The binder covers a patch of β-sheet on its target, a cytoplasmic protein from Eubacteriales. This 88-residue minibinder lays its first strand along an exposed strand edge of the target and rests its second helix across the adjoining face of the sheet. The structures and binding effects described here all come from computation, and none has been measured.

The target sequence is: MADLENMAFLKLRPVSDTRLTEQVTPLLCPGEKIVQQYQGIRDGVLFTDRRIIAVNTQGFTGRKKAFVAMPYSRIQAYSIESAGVIDFDSEVRIWLAGLGMATFELVAGADIFALARLIGSGVPT

The starting binder is: EEEEEEERELKIVLPWRGKPAVSLQLKLDRGITLRTLRRALDKLVKRFEREFRRELDEGDEEEYKRFLRNFKKFLRFILERRERRQEE

In silico complex, binder last:
């Protein structure tokens, strides 16, 4: 996997279709549950009960797919910026030990509080 | 018909080695400046250095230095995003 340093996942919109689920199902551990799914510009981002999984969703032109797993247990620090209501965008930033830093820009419609609880507890809510 | 101020909050959490996190929560109203934010982040670093000093007696000094350097880098990462917003 490529270096995560300063990665950004922009304009993440909540989605409920099965496309992302189907792509990541082979990667899931026994009993691992997908809690929320988002589709951004280039990447799908899934929050499971154990980790964040990012997957490149652009095209089939290459034979390899880029999957990045960001376990909640590896998060050394995180920040959340929000207006406290779903009608405004929010940002989550994480620092992962040994992997680097990532930004998740969530558009209006995302439940930032549920997501914050998931990250903070390391378990689904 | 209240004035719809977009009062954003910034929360930074540092859960270190399974211990209660050092955290900072700020309201980001229209009056907050980059200087005030930077000052708050500097205070957070000083508080962490104070707490982590005790941990050093039981840990690797080089690991502490790397961690602190990376923590400051993370805080700069946050500050740079805010800087871009104010340029808009």
């Amino acid at each position: 996997m490529a270096d995560l340093e300063n990665m950004a996942f922009l304009k993440l919109r909540p989605v409920s279709d099965t496309r992302l689920t189907e792509q990541v199902t082979p990667l899931l551990c026994p009993g691992e549950k997908i809690v929320q799914q988002y589709q951004g510009i280039r990447d799908g981002v899934l929050f499971t009960d154990r980790r964040i999984i990012a997957v490149n969703t652009q095209g089939f032109t290459g034979r390899k797919k880029a999957f990045v797993a960001m376990p909640y247990s590896r998060i050394q620090a995180y920040s959340i910026e929000s207006a406290g209501v779903i009608d405004f965008d929010s940002e989550v930033r994480i620092w992962l030990a040994g992997l680097g830093m990532a930004t998740f820009e969530l558009v209006a419609g995302a439940d930032i509080f549920a997501l914050a609880r998931l990250i903070g507890s390391g378990v689904p809510t | 018909e209240e004035e719809e101020e977009e009062e954003r909050e910034l929360k930074i959490v540092l859960p270190w080695r399974g211990k209660p996190a050092v955290s900072l929560q700020l309201k980001l109203d229209r009056g907050i400046t980059l200087r005030t934010l930077r000052r708050a982040l500097d205070k957070l670093v000083k508080r962490f250095e104070r707490e982590f000093r005790r941990e050093l007696d039981e840990g690797d000094e080089e690991e502490y230095k790397r961690f602190l350097r990376n923590f400051k880098k993370f805080l700069r990462f946050i500050l740079e995003r805010r800087e871009r917003r104010q340029e808009e």

Each candidate mutates the running best, initially this starting binder, and is compared with it. Mutations carry forward only when a candidate takes over that role.

True or false: the V13F variant is predicted to outperform the running best in binding the target. False, the two should tie. In the binder's first strand, Val13 and Phe13 both form a backbone hydrogen bond with target Tyr78 and lie against that residue. Backbone pairing needs no particular side chain, and the larger ring apparently adds little.

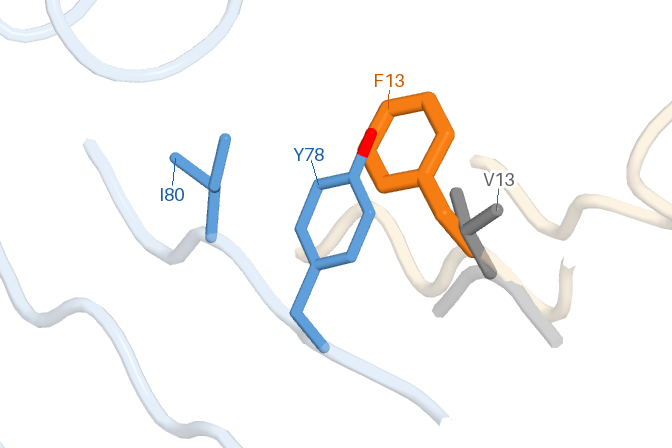
V13F is shown beside target Tyr78 and Ile80, with the old side chain gray, the new one orange and target residues blue. Throughout, dashed lines are the polar contacts of just the one model drawn; the discussion ignores those that don't recur across predictions.

Is the binder expected to bind better or worse after F77Q? Better. Phe77, on the binder's second helix, presses against target Arg93 and Met101, whereas glutamine only grazes these and target Asn6. A flexible, polar side chain may suit this partly charged surface better than a rigid ring, though the lighter contacts do not establish why. F77Q joins the running best.

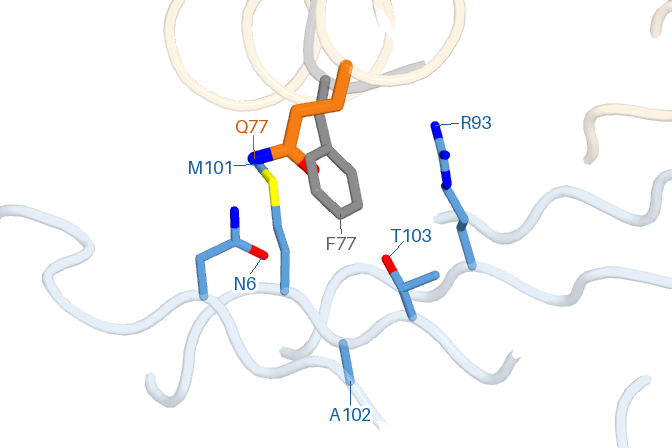
F77Q is shown with target Asn6, Arg93 and Met101.

Would L14F leave the binder binding any differently from the running best? Yes, far more weakly, by prediction. Leu14 in the binder's first strand rests against target Ala77, but with phenylalanine the complex cannot be modelled reliably. The ring may be too bulky for this spot, although there are no trustworthy new contacts to confirm that.

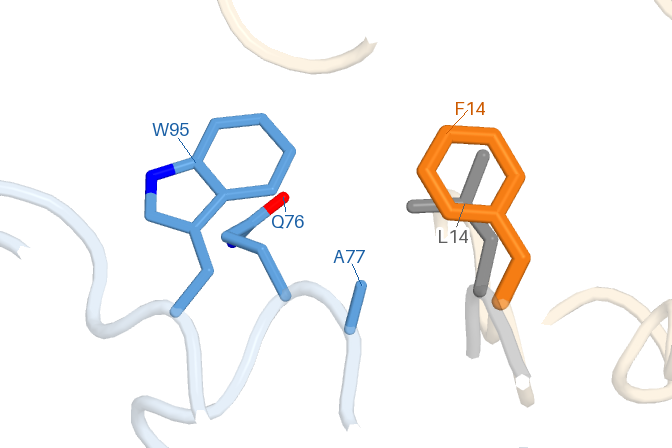
L14F is shown with target Gln76, Ala77 and Trp95.

Is K11Y likely to be harmful to binding? Yes, likely harmful. Tyrosine keeps the backbone hydrogen bond that binder Lys11 makes with target Ile80 and also leans against that isoleucine. The contacts do not explain the decline, but they show that touching more of the target need not help.

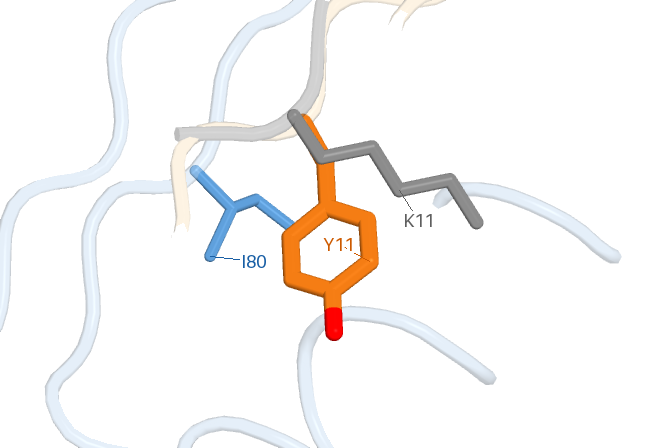
K11Y is shown with target Ile80.

Is predicted binding worse or better with L14F and K73R together? Much worse. Binder Leu14 contacts target Ala77, and Lys73, on the second helix, contacts target Met101, but the double mutant has no dependable placement on the target. Since L14F alone causes a similar collapse, this says little about K73R.

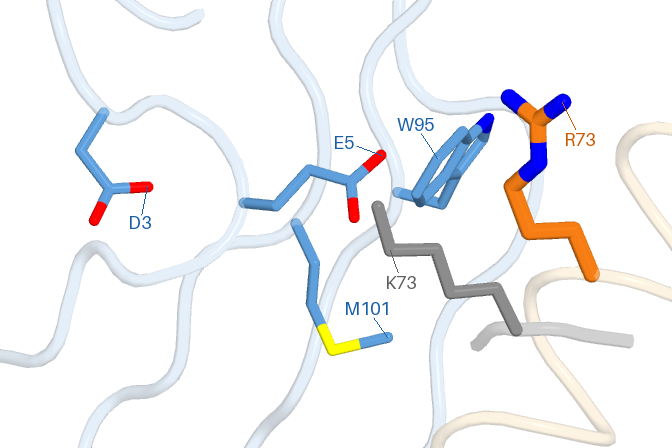
K73R is shown with target Asp3, Glu5, Trp95 and Met101.

Is binding lost with K46E? No, it is predicted to be preserved. Position 46, on the binder's first helix, makes no consistent target contact as either lysine or glutamate, which probably explains why reversing its charge matters so little. A salt bridge from binder Arg81 to target Glu105 disappears without evident cost.

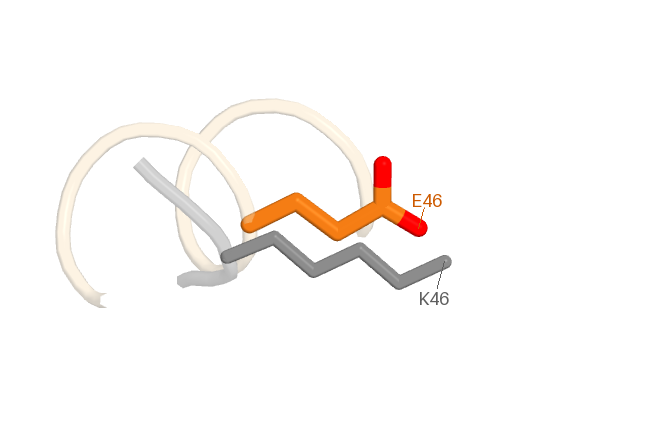
K46E is shown with no target residue close enough to draw.

True or false: E7A should make the binder outperform the running best. False, the prediction is a tie. Glu7, in the loop before the binder's first strand, only brushes target Ser82 and Ala83, and alanine still brushes Ala83. Contact with target Phe88 passes from binder Glu6 to Glu5, and binder Gln77 gains a hydrogen bond to target Asn6, with no net benefit.

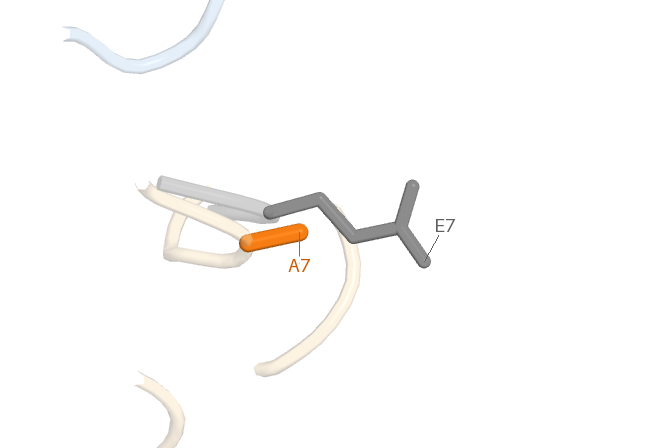
E7A is shown without any target residue near enough to appear.

Would the modelled binder bind better or worse after E7Q and R8N? Worse. In that same loop, Gln7 gains a backbone hydrogen bond with target Gly84. However, binder Arg8 forms a salt bridge with target Glu81 and a hydrogen bond to the backbone of target Asp89, and the short, neutral asparagine keeps neither. Losing arginine's reach and charge is a plausible cause, though the two mutations are not separated here.

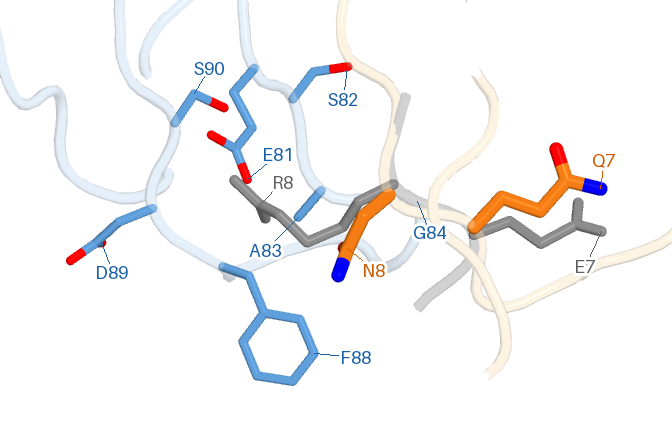
E7Q and R8N are shown with target Glu81, Ser82, Ala83, Gly84 and Asp89.

Would E4F change how strongly the binder is expected to bind? No, essentially not at all. Position 4, near the binder's N-terminus, has no lasting contact with the target before or after. A hydrophobic ring presumably offers little without a surface to settle on.

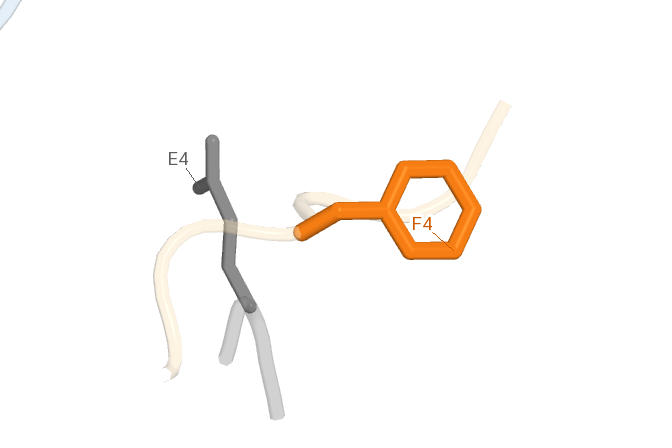
E4F is shown with the old binder laid onto the new pose and no target residue close enough to draw.

Is P15L likely to harm binding? No, it is likely beneficial. Pro15, in the binder's first strand, lies against target Tyr78. Leucine keeps that contact, reaches target Ile75, Gln76 and Val123, and adds a backbone hydrogen bond with Gln76. Unlike proline, it has a backbone NH to donate, so the gain plausibly combines longer strand pairing with more hydrophobic contact. Elsewhere, binder Leu14 loses its contact with target Ala77, and binder Gln77 gains a hydrogen bond to target Asn6. P15L joins F77Q in the running best.

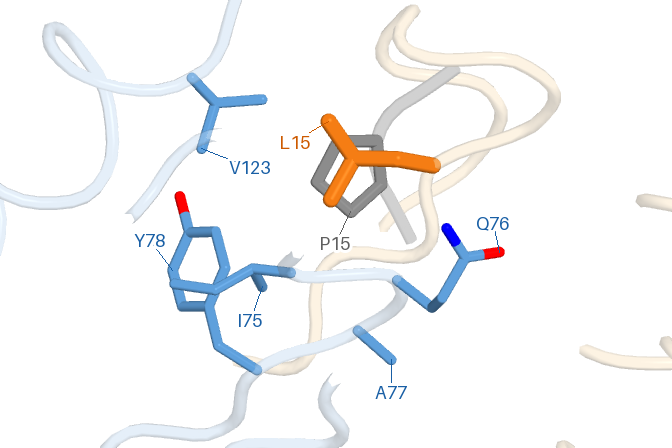
P15L is shown with target Ile75, Gln76, Ala77, Tyr78 and Val123.

Is computed binding worse or better with L10V? Worse. Leucine and valine at this position in the binder's first strand both just skim target Ser79, Ile80 and Glu81, so the contacts leave the result unexplained. The shorter side chain might support the binder's own packing less well.

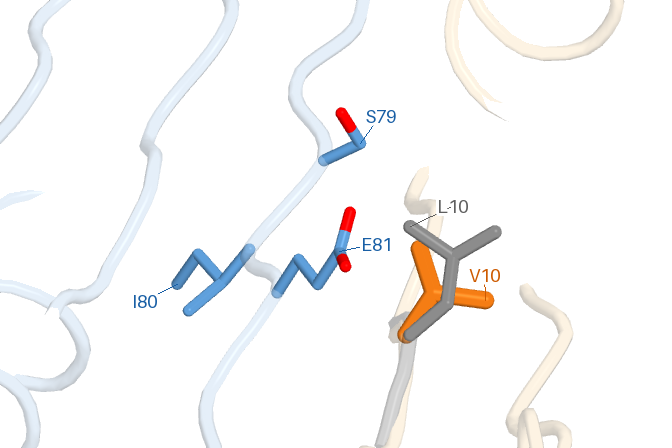
L10V is shown with target Ser79, Ile80 and Glu81.

Is binding lost with K11V? No, it should be preserved. Valine, well suited to β-strands, retains the backbone hydrogen bond from binder position 11 to target Ile80, although binder Gln77 loses a hydrogen bond to target Arg93. Lysine's charge thus seems dispensable, and the earlier trouble with tyrosine may reflect its bulk or shape.

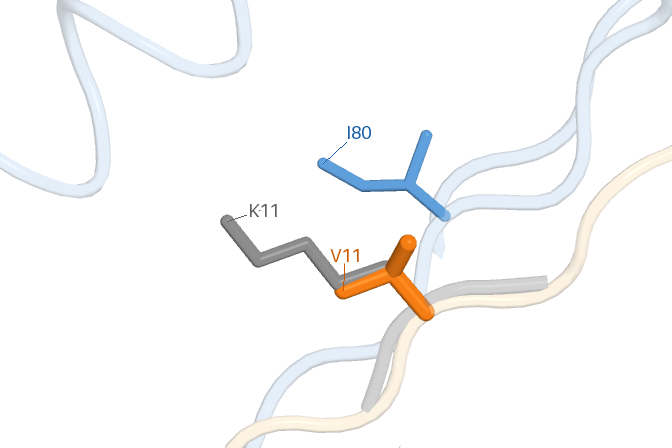
K11V is shown with target Ile80.

True or false: a variant with L15E and F71W is predicted to outperform the running best. False, it would underperform. Binder Glu15 keeps the backbone hydrogen bond with target Gln76 and the contact with Tyr78, but loses leucine's hold on Ile75 and Val123. On the second helix, Trp71 touches target Trp95 as phenylalanine does, and adds Ala77. A charge may be unwelcome beside the hydrophobic patch, but the larger ring could also be responsible.

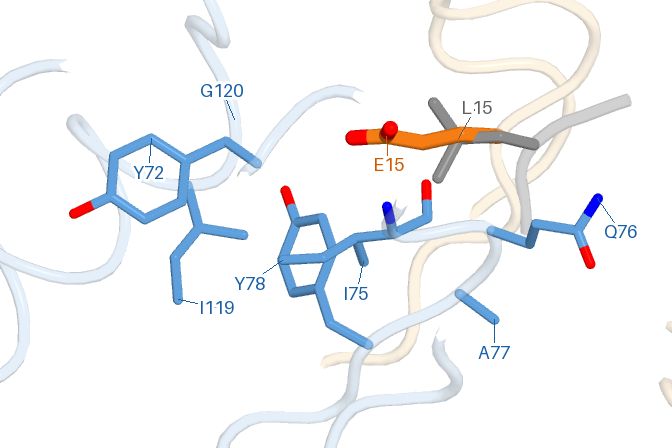
L15E is shown with target Ile75, Gln76, Ala77 and Tyr78.

Should the binder bind better or worse after I12E and V13I? Far worse, by prediction. Binder Ile12 sits against target Ser79 and Val13 pairs with target Tyr78, but the mutant yields no credible bound arrangement. Position 13 tolerates phenylalanine and isoleucine resembles valine, so suspicion falls on the charge introduced at position 12, though neither mutation is tested alone.

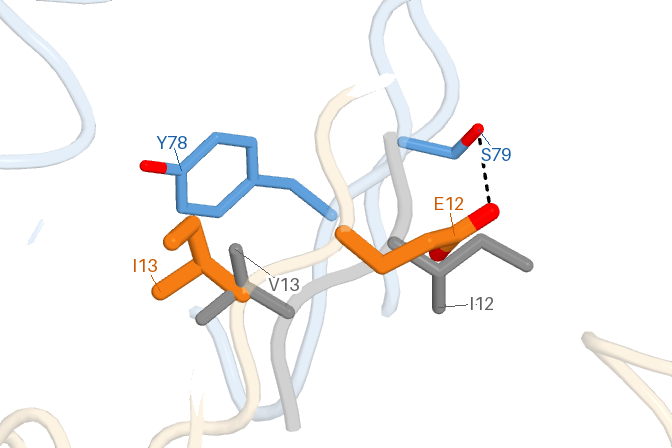
I12E and V13I are shown with target Tyr78 and Ser79.

Would R81Y leave the binder binding any differently from the running best? No, the prediction is essentially unchanged. Arg81, on the binder's second helix, forms salt bridges with target Glu91 and Glu105. Tyrosine gives these up and lies against target Glu91 and Arg93. Its ring may compensate, or these salt bridges may simply be worth little, as is common near solvent.

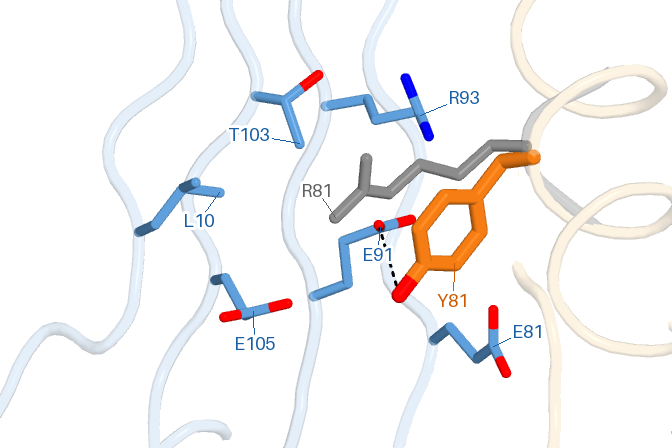
R81Y is shown with target Glu91, Arg93 and Glu105.

Are F67N and K73R together likely to be harmful to binding? No, they are likely beneficial. On the binder's second helix, Phe67 rests against target Gln76 and Trp95, whereas Asn67 hydrogen-bonds to Gln76. Position 73 trades lysine's contact with target Met101 for arginine's with Trp95. Binder Asn70 also gains a hydrogen bond to Gln76, Phe71 shifts from Trp95 to Gln76, and Leu15 loses touch with target Ile75. Amides pair well with glutamine, and arginine can lie flat on tryptophan, so either mutation could contribute. Both join the running best.

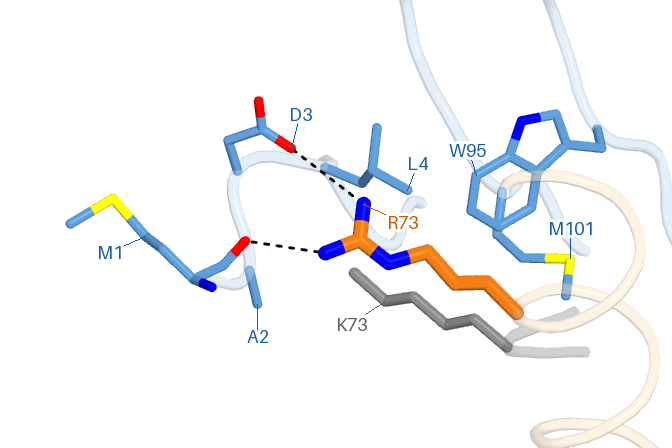
K73R is shown with target Asp3, Leu4, Trp95 and Met101.

Is binding expected to be worse or better with R81K? Neither; it is about the same. Like arginine, lysine at binder position 81 forms a salt bridge with target Glu91 while sitting near the similarly charged target Arg93. Binder Arg85 also gains a bridge to Glu91. With tyrosine tolerated too, position 81 appears permissive.

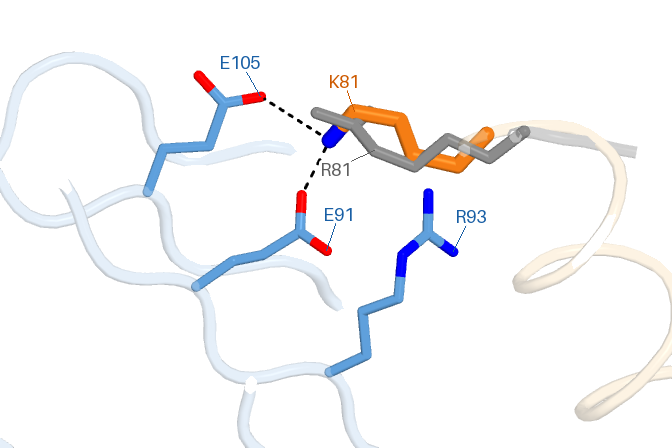
R81K is shown with target Glu91, Arg93 and Glu105.

Is binding lost with R8L and I78Y? Yes, predicted binding declines sharply. Binder Leu8 retains only a contact with target Ala83, giving up arginine's salt bridge with Glu81 and its hydrogen bonds to the backbones of Glu81 and Asp89. On the second helix, Ile78 lightly touches target Ser79 and Arg93, while tyrosine presses against Arg93. Both candidates lacking Arg8 fare worse, suggesting that it matters, but crowding by the new tyrosine cannot be excluded.

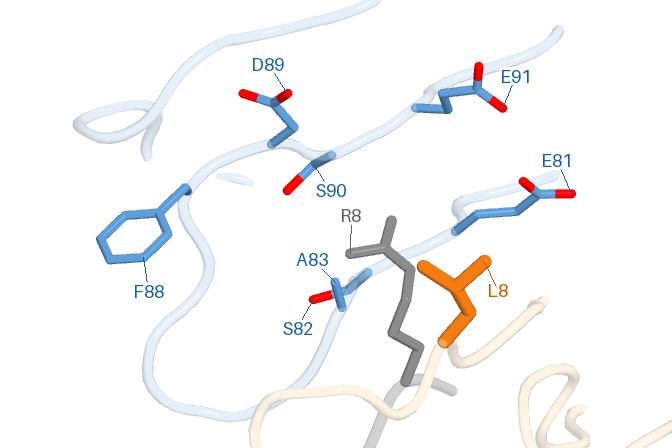
R8L is shown with target Glu81, Ser82, Ala83 and Asp89.

The best design overall carries P15L, F67N, K73R and F77Q. Its interface is modelled with confidence, and it is predicted to bind far better than the starting binder.

Its sequence is: EEEEEEERELKIVLLWRGKPAVSLQLKLDRGITLRTLRRALDKLVKRFEREFRRELDEGDEEEYKRNLRNFKRFLRQILERRERRQEE

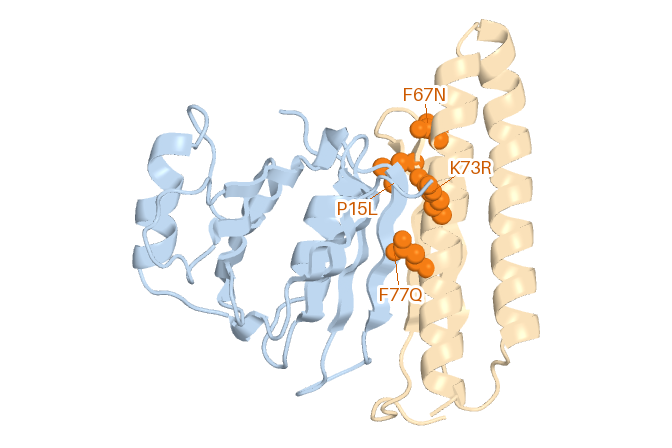
The whole final complex is shown with the target pale blue, the binder pale orange and the side chains that differ from the start as orange spheres.

For this target, the predictions favor an extended edge strand, with binder Glu9, Lys11, Val13 and Leu15 pairing through their backbones with target Ser82, Ile80, Tyr78 and Gln76, respectively. Binder position 15 does best with a hydrophobic side chain and a free backbone NH. Leucine is preferred to valine at position 10, and Ile12 is best kept. Just before the strand, the long, positive Arg8 appears to suit target Glu81 and the backbone of Asp89.

On the helix, binder Phe74 spans the sheet around target Ala77, Arg93, Trp95 and Met101, though its importance is untested. Around it, the predictions favor polar side chains: asparagines at binder positions 67 and 70 facing target Gln76, Arg73 against target Trp95, and glutamine at 77. Binder positions 4, 7, 46 and 81 tolerate the changes tried. The predictions argue against phenylalanine at binder position 14 and tyrosine at 11 and, less certainly because the mutations come in pairs, against glutamate at 12 or 15 and the removal of Arg8.